The target is a DUF86 domain-containing protein from an Actinomycetota bacterium.

Target sequence: MIRSDEQRVADILEFADKLERYVLKGYDEFCSEFGTGLAVERLLELIGEATSHLSDEYKQSIPEIPWKEIAGMRTLLAHAYHRIDFAIVWTTATTSVPELARYIRAK

Starting nanobody, numbered sequentially along the chain: EVQLVESGGGLVQTGDSLRLSCAASGSTFSTSHMAWFRQAPGKQRELVARVMYDGSTEYADFAKVRFTISRDTAKQTVYLQMSSLRPEDTAVYYCAVIRLFLFYWGQGTQVTVSS

Modelled complex:
């Protein structure tokens, strides 16, 4: 069964809300607490996956959003031959995801 | 194409001050956030400070007291005023412009603090 754009958007917003709870503890906790870092990374991957299933029509309706980069977030977070850059992950979680949610809610 | 040019780095002594500048060119970023990151040899890159397009700021704990970030939107320039520098502040400092999930990086400027 194919999920609708509305269902995928609801997933993205739910993941964004969950992400907000994990980042409330601050950057030091994110860097030092194994479980927090994994949860944030996983939530970002889920947002990227949900984004990859959105229709082209939906994506074109909000052209300000860099949809290709969001969908590729799993590659950005992969650690095969790459270090996880905690500063980029943190900044994405605390700045970029809330901004994405704002664009989506305003539509 | 977006280009970011950092300046103001150098060799200084413990306790000195430095002001880093980063000018963005090639496009206007009035709705973008600007930030400073740093990376010491053998360490992960870390956020130093960021300034949102609405003017709000955030600092890493190590920077809250000693560093001040500011931006001049008309010049598309972000500054990092660093005071009471310590040897552990030795790093390459990178300027960044952030719009949603797009990160634009400068080449970095070296800051070396001798004891």
């Amino acid at each position: 069964m194919i999920r609708s754009d509305e269902q995928r958007v609801a997933d993205i917003l739910e993941f964004a809300d969950k992400l907000e709870r994990y980042v409330l503890k601050g950057y030091d906790e994110f860097c030092s607490e194994f479980g927090t870092g994994l949860a944030v990374e996983r939530l970002l991957e889920l947002i990227g996956e949900a984004t990859s299933h959105l229709s082209d029509e939906y994506k074109q309706s909000i052209p300000e959003i860099p949809w290709k980069e969001i969908a590729g977030m799993r590659t950005l977070l992969a650690h095969a031959y790459h270090r996880i850059d905690f500063a980029i992950v943190w900044t994405t979680a605390t700045t970029s995801v809330p901004e994405l949610a704002r664009y989506i809610r305003a539509k | 194409e977006v280009q970011l040019v950092e300046s103001g780095g150098g060799l200084v002594q413990t306790g000195d001050s430095l002001r880093l500048s980063c000018a963005a060119s090639g496009s206007t970023f009035s709705t973008s956030h600007m930030a400073w990151f740093r990376q010491a040899p053998g360490k992960q890159r870390e956020l130093v400070a960021r300034v949102m397009y609405d003017g709000s700021t955030e600092y890493a704990d190590f920077a809250k007291v000693r560093f001040t970030i500011s931006r001049d939107t008309a010049k598309q320039t972000v500054y990092l005023q660093m005071s009471s520098l310590r040897p552990e502040d030795t790093a390459v400092y990178y300027c960044a412009v952030i719009r949603l999930f797009l990160f634009y990086w400068g080449q970095g400027t070296q800051v070396t603090v001798s004891s």

All structures and binding outcomes here are computed predictions, not laboratory measurements.

A mutant with Ile98→Phe and Phe103→Pro, both in the binder's CDR3, ranks far below the starting design, which remains the baseline. Originally both residues rest against the target's Thr91, and Phe103 also meets the target's Ile88. The mutant cannot be placed reliably on the target. Proline removes an aromatic surface and restricts the backbone, while phenylalanine may crowd position 98, but the two effects cannot be separated.

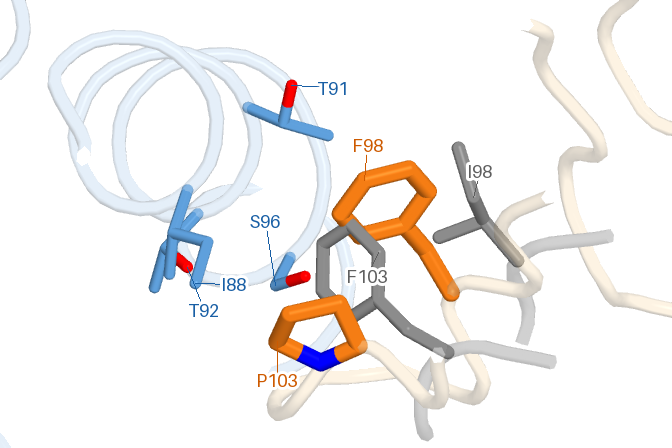
Ile98→Phe and Phe103→Pro near the target's Ile88, Thr91 and Thr92, with old side chains in gray, new ones in orange and target residues in blue. These views use one predicted model apiece and draw its polar contacts as dashes; the text counts only contacts that most of the models share.

Combining Thr31→Arg in CDR1 with Leu102→Lys in CDR3 gives a much better predicted binder, and both changes enter the baseline. Leu102 lay against the target's Pro66 and Glu69. Lysine keeps the Glu69 contact and adds a salt bridge, a plausible source of the gain. Thr31 only grazed the target's Glu99, and Arg31 sits near the target's like-charged Arg102, with no evident benefit. Elsewhere, the binder's Leu47 and Asp61 gain backbone hydrogen bonds with the target's Tyr27 and Asp28, while its Arg50 and Leu100 lose some contacts.

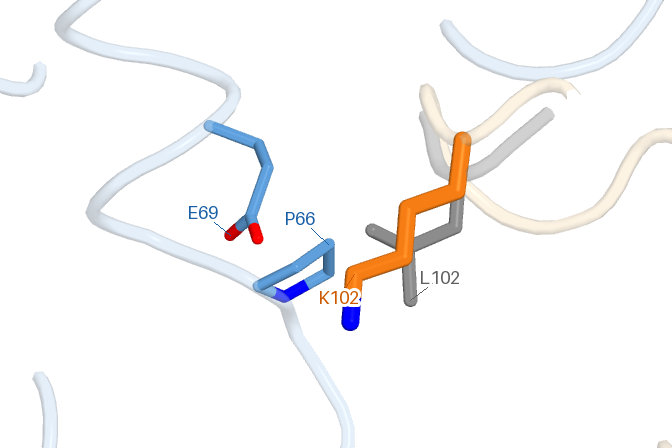
Leu102→Lys beside the target's Pro66 and Glu69.

Phe101→Thr, in CDR3, ranks far lower and is dropped. The phenylalanine occupies a largely hydrophobic pocket lined by the target's helical residues Ile70, Met73, Thr92, Ser96, Val97 and Leu100, and makes a backbone hydrogen bond with Ser96. With threonine, no dependable binding mode emerges. A small polar side chain probably leaves the pocket unfilled and deprives the loop of its anchor.

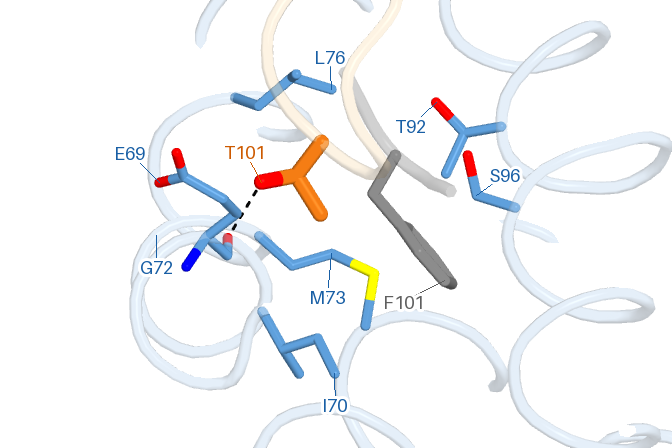
Phe101→Thr among the target's Ile70, Met73, Thr92 and Ser96.

With Met52→Asp in CDR2 and Arg99→His in CDR3, the design ranks higher and becomes the baseline. Neither new residue does much at the interface: Asp52 only brushes the target's Thr95, which methionine packed against, and His99 gives up arginine's marginal contact with the target's Tyr103. However, the binder's Arg31 now forms a salt bridge with the target's Glu99 and lies along its Arg102, and the binder's Arg50 packs against Thr95. The gain may therefore be indirect, and it cannot be assigned to either change.

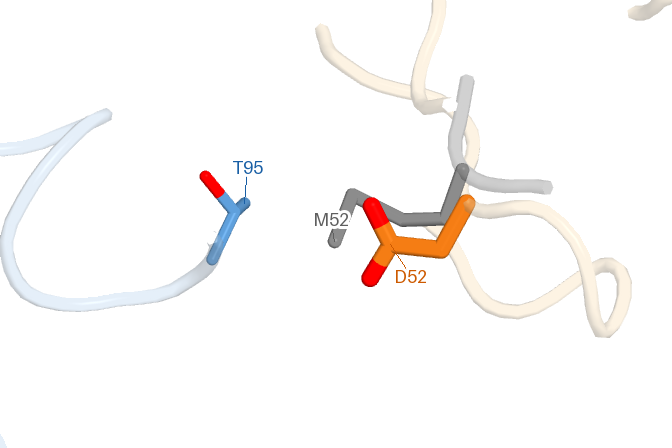
Met52→Asp next to the target's Thr95.

Phe101→Trp makes a poorer predicted binder, so phenylalanine stays. Tryptophan retains the pocket contacts, reaches the target's Leu44 and Pro66, and adds a hydrogen bond to the backbone of the target's Ser96. Farther away, the binder's Glu58 loses its hydrogen bond to the target's Trp90. The larger ring may shift how the binder sits, although the local contacts do not explain the decline.

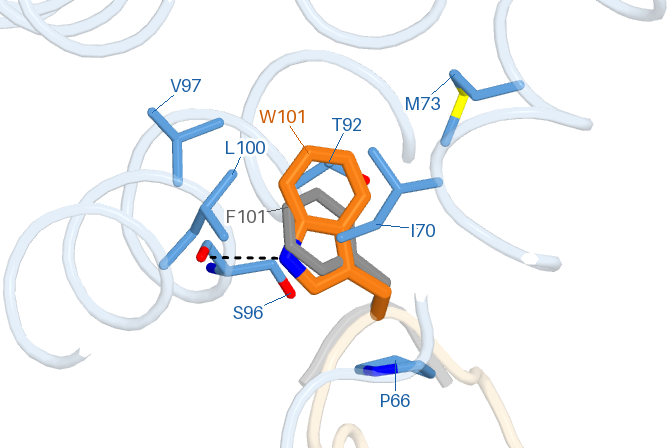
Phe101→Trp surrounded by the target's Pro66, Ile70, Met73, Ser96, Val97 and Leu100.

The mutant carrying Arg31→Lys and Phe103→Arg ranks far below the baseline and is set aside. Its position on the target is uncertain, so no new contacts can be described. Lysine preserves the charge with which Arg31 paired with the target's Glu99, whereas arginine at 103 puts a charge where a ring covered the target's Ile88 and Thr91. The latter is chemically the harsher change, but neither is tested alone.

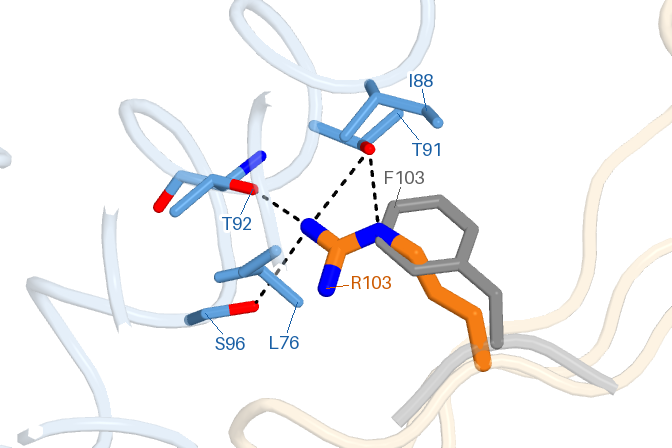
Phe103→Arg near the target's Ile88, Thr91 and Thr92.

Restoring the original residue with Lys102→Leu lowers the ranking, and lysine is kept. Leucine still touches the target's Glu69 but cannot form the salt bridge. The binder's Arg31 also loses its contacts with the target's Glu99 and Arg102, and the binder's His33 hydrogen-bonds to Glu99 instead. This single change shows that lysine contributes to predicted binding, probably through charge pairing with Glu69.

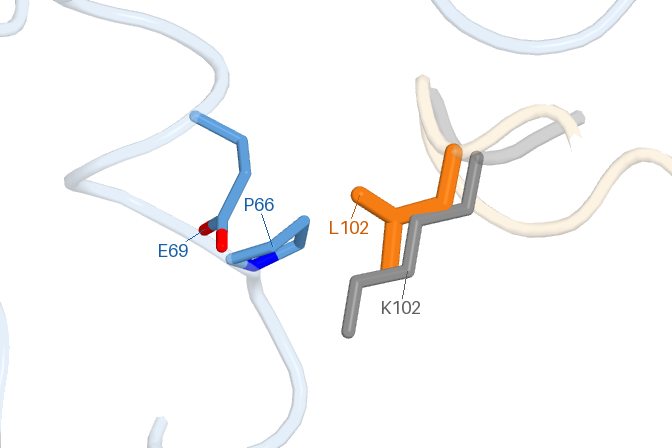
Lys102→Leu beside the target's Pro66 and Glu69.

Together, Leu100→Tyr and Phe103→Ile yield a much poorer predicted binder, leaving the baseline unchanged. The binder's Leu100 had packed against the target's loop residue Pro66 and helical Tyr103, and its Phe103 against the target's Ile88 and Thr91. The mutant finds no convincing orientation. Tyrosine may be too bulky for the first site, or isoleucine may cover the second less well than a flat ring.

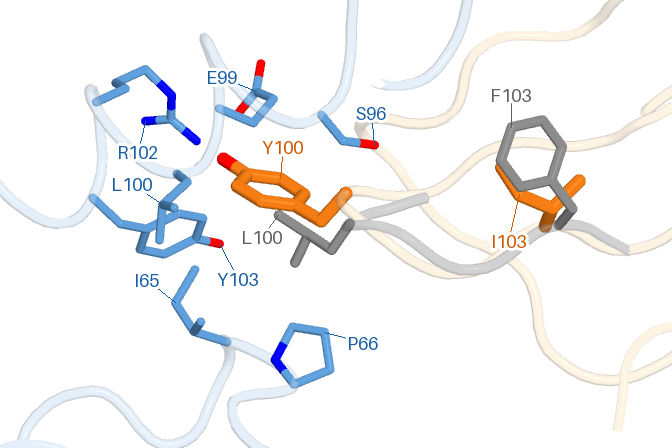
Leu100→Tyr and Phe103→Ile, laid onto the earlier design's pose, with the target's Pro66, Glu99 and Tyr103.

Two CDR2 changes, Asp52→Arg and Tyr53→Ser, send the design far down the ranking and are not retained. The old residues only skim the target, at Thr95 and Glu99 respectively, and the new ones make no consistent contact. The binder's Ala60 also comes away from the target's Tyr27. These small losses do not account for so large a drop; an effect on the shape or charge of the loop is possible.

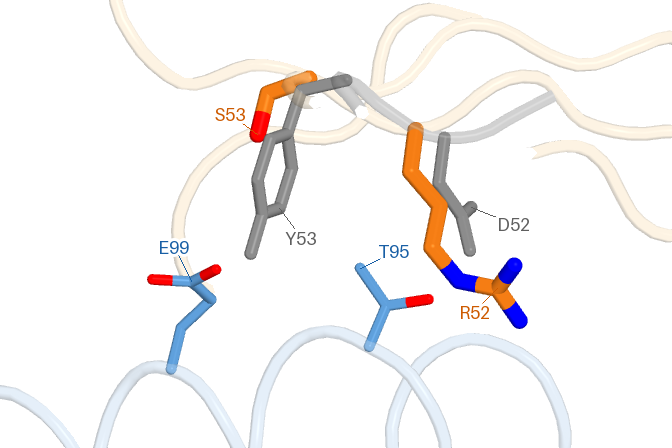
Asp52→Arg and Tyr53→Ser near the target's Thr95 and Glu99.

Phe101→Thr, now made in the baseline containing Asp52 and His99, ranks far lower and is discarded. As before, replacing the ring that sits among the target's Ile70, Met73, Val97 and Leu100 leaves no reliable model of the complex. The gains made elsewhere do not appear to reduce the binder's dependence on this pocket.

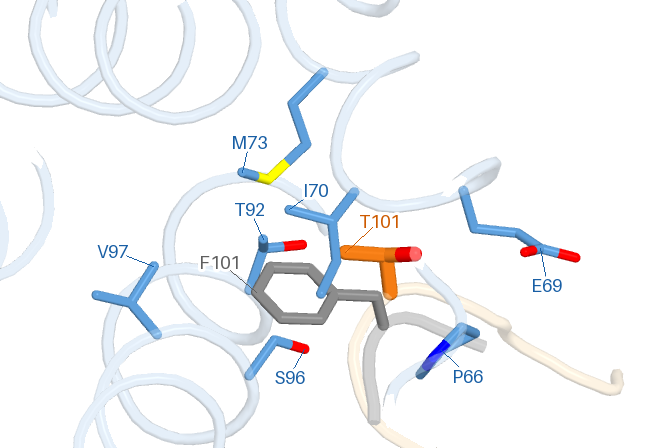
Phe101→Thr with the target's Ile70, Met73, Ser96 and Val97.

Leu100→Ser is a much poorer predicted binder than the baseline, which keeps its leucine. Serine still touches the target's Pro66 but no longer reaches its Tyr103. The binder's Arg31 again loses the target's Glu99 and Arg102, and new contacts from the binder's His33 and Gln44 do not compensate. Position 100 seems to need enough nonpolar bulk to span the gap between the target's loop and helix.

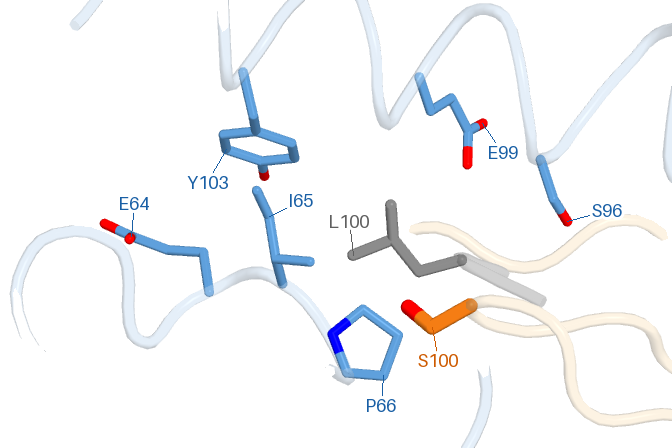
Leu100→Ser near the target's Pro66, Glu99 and Tyr103.

A mutant pairing Arg31→Thr with Leu100→Ile ranks lower and is not carried forward. Threonine gives up the salt bridge to the target's Glu99 and makes only glancing contact with that residue, Arg102 and Tyr103. Isoleucine keeps leucine's contacts with the target's Pro66 and Tyr103 and adds Glu99, which the binder's His33 also engages. The missing salt bridge is one possible cause, but the altered shape at position 100 could equally be responsible.

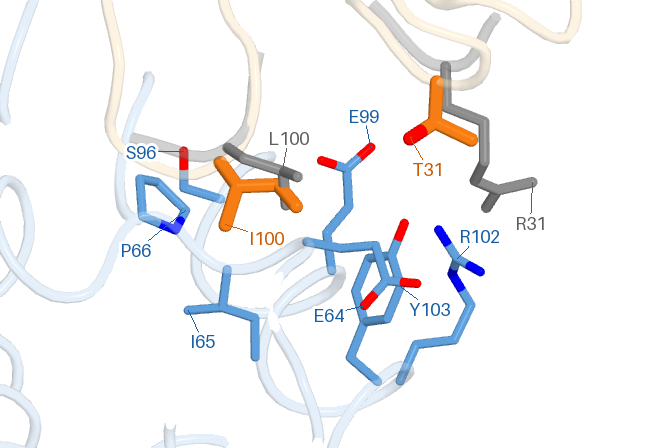
Arg31→Thr and Leu100→Ile with the target's Pro66, Glu99, Arg102 and Tyr103.

Reversing a CDR2 charge with Arg50→Glu produces a poorer predicted binder, and arginine remains. Arg50 hydrogen-bonds to the target's Thr94 and packs against its Thr95. Glutamate makes neither contact and instead bonds to the target's Trp90, which loses its hydrogen bond with the binder's Glu58. The long arginine side chain appears better suited to reaching the threonines on this helix face.

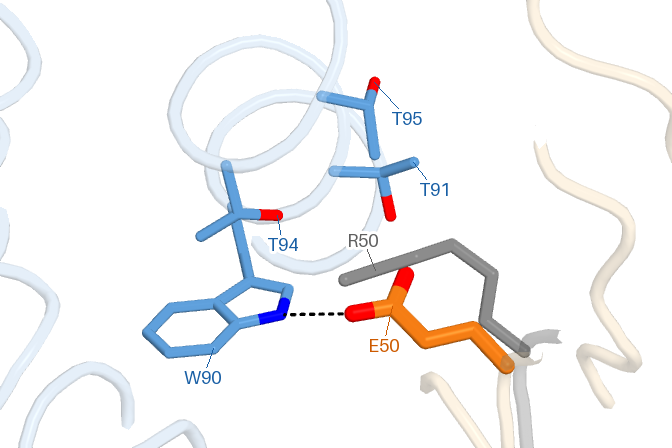
Arg50→Glu near the target's Trp90, Thr94 and Thr95.

On its own, Leu100→Ile ranks below the baseline and is dropped. Isoleucine preserves the contacts with the target's Pro66 and Tyr103 and adds Ile65, so lost packing does not explain the result. Its branch next to the backbone may suit the CDR3 conformation less well. Because this change is unfavorable by itself, the earlier decline with Arg31→Thr cannot be taken as a measure of Arg31's value.

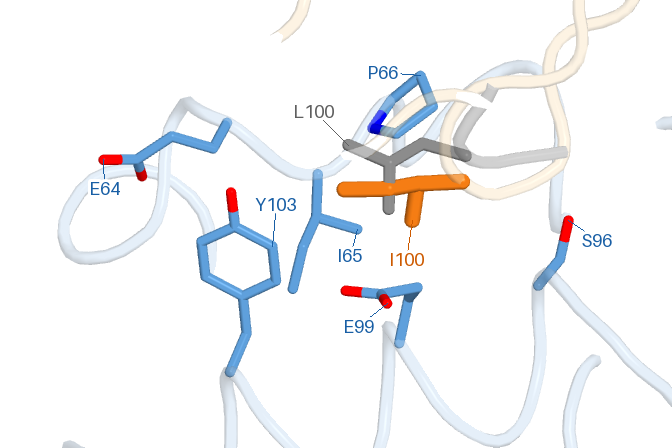
Leu100→Ile among the target's Ile65, Pro66 and Tyr103.

Ile98→Gln with Phe101→Thr ranks far lower, and the baseline stands. Polar side chains replace both the isoleucine against the target's Thr91 and the ring in the hydrophobic pocket, and the mutant has no well-defined placement. Phe101→Thr alone already has this effect, so the result says little about glutamine at position 98.

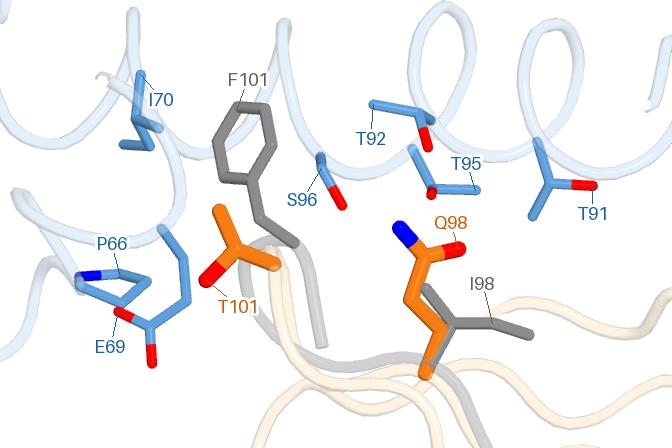
Ile98→Gln and Phe101→Thr, laid onto the earlier design's pose, near the target's Ile70, Thr91, Thr92 and Ser96.

Glu58→Leu, in CDR2, gives a better predicted binder and is adopted into the baseline. Glutamate both packed against the target's Trp90 and hydrogen-bonded to it. Leucine keeps only the packing, and the binder's Arg31 gains closer contact with the target's Glu99. A nonpolar side chain probably suits the tryptophan ring better than a carboxylate, which is costly to remove from water. The hydrogen bond proves dispensable, making its loss a weak explanation for the Phe101→Trp and Arg50→Glu results.

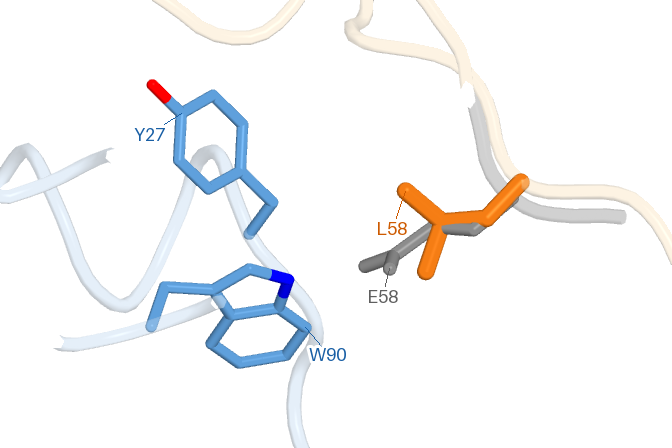
Glu58→Leu with the target's Tyr27 and Trp90.

Introducing two lysines, Arg31→Lys and Leu100→Lys, gives a much poorer predicted binder, and neither is kept. Lys31 loses the salt bridge to the target's Glu99 yet stays near the positive charge of its Arg102. Lys100 retains the target's Pro66 and hydrogen-bonds to the backbone of Glu64, but leaves Glu99 and Tyr103. The salt bridge between the binder's Lys102 and the target's Glu69 also disappears. Either change could underlie this broad disruption.

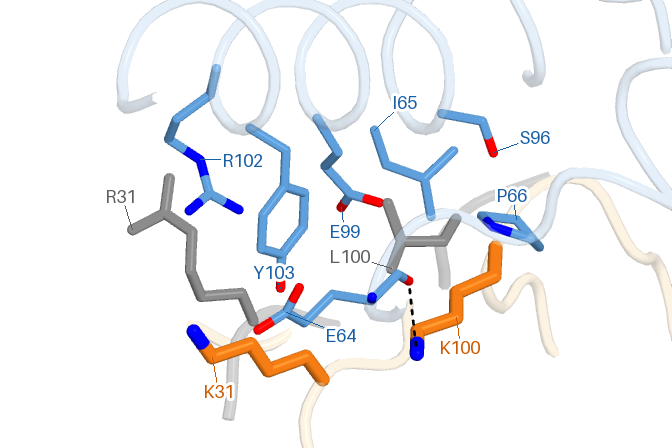
Arg31→Lys and Leu100→Lys near the target's Glu64, Pro66, Glu99, Arg102 and Tyr103.

The best design overall carries Thr31→Arg, Met52→Asp, Glu58→Leu, Arg99→His and Leu102→Lys. It ranks far above the starting nanobody, and its interface is predicted with confidence.

Final sequence: EVQLVESGGGLVQTGDSLRLSCAASGSTFSRSHMAWFRQAPGKQRELVARVDYDGSTLYADFAKVRFTISRDTAKQTVYLQMSSLRPEDTAVYYCAVIHLFKFYWGQGTQVTVSS

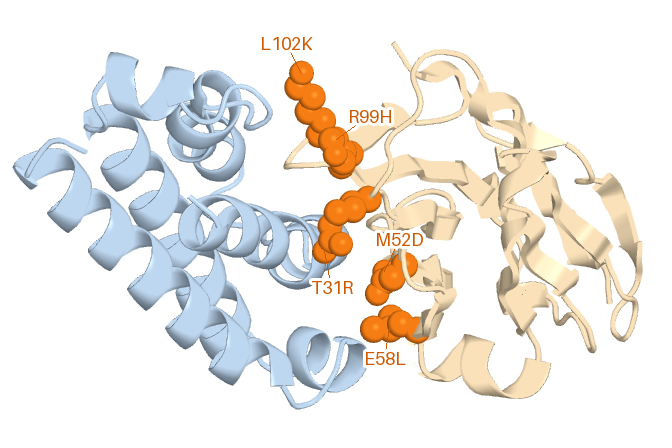
The final complex, with the target in pale blue, the binder in pale orange and side chains that differ from the start as orange spheres.

Against this target, the predictions favor a hydrophobic CDR3 anchor of closely matched size. The binder's Phe101 fills the pocket around the target's Ile70, Met73, Val97 and Leu100, where threonine is much worse and even tryptophan ranks lower. At binder position 100, against the target's Pro66 and Tyr103, leucine is preferred to isoleucine and strongly preferred to serine. The binder's Ile98 and Phe103 cover the target's Thr91 and Ile88 and appear worth preserving, although neither is changed in isolation.

Around this core, the predictions favor lysine at binder position 102 opposite the target's Glu69, arginine at 50 beside its Thr94 and Thr95, and nonpolar leucine at 58 against its Trp90. The binder's Arg31 pairs with the target's Glu99, but its separate contribution is unresolved, as are those of the binder's Asp52 and His99. Framework residues complete the modelled interface, including Arg45 with the target's Asp85 and Leu47 with its Tyr27. The changes to avoid are small polar residues at binder positions 100 and 101, charge reversal at 50, and the combination of Arg52 with Ser53. Extra contacts alone are no reason to alter the anchor, since both Trp101 and Ile100 touch more of the target and still rank lower.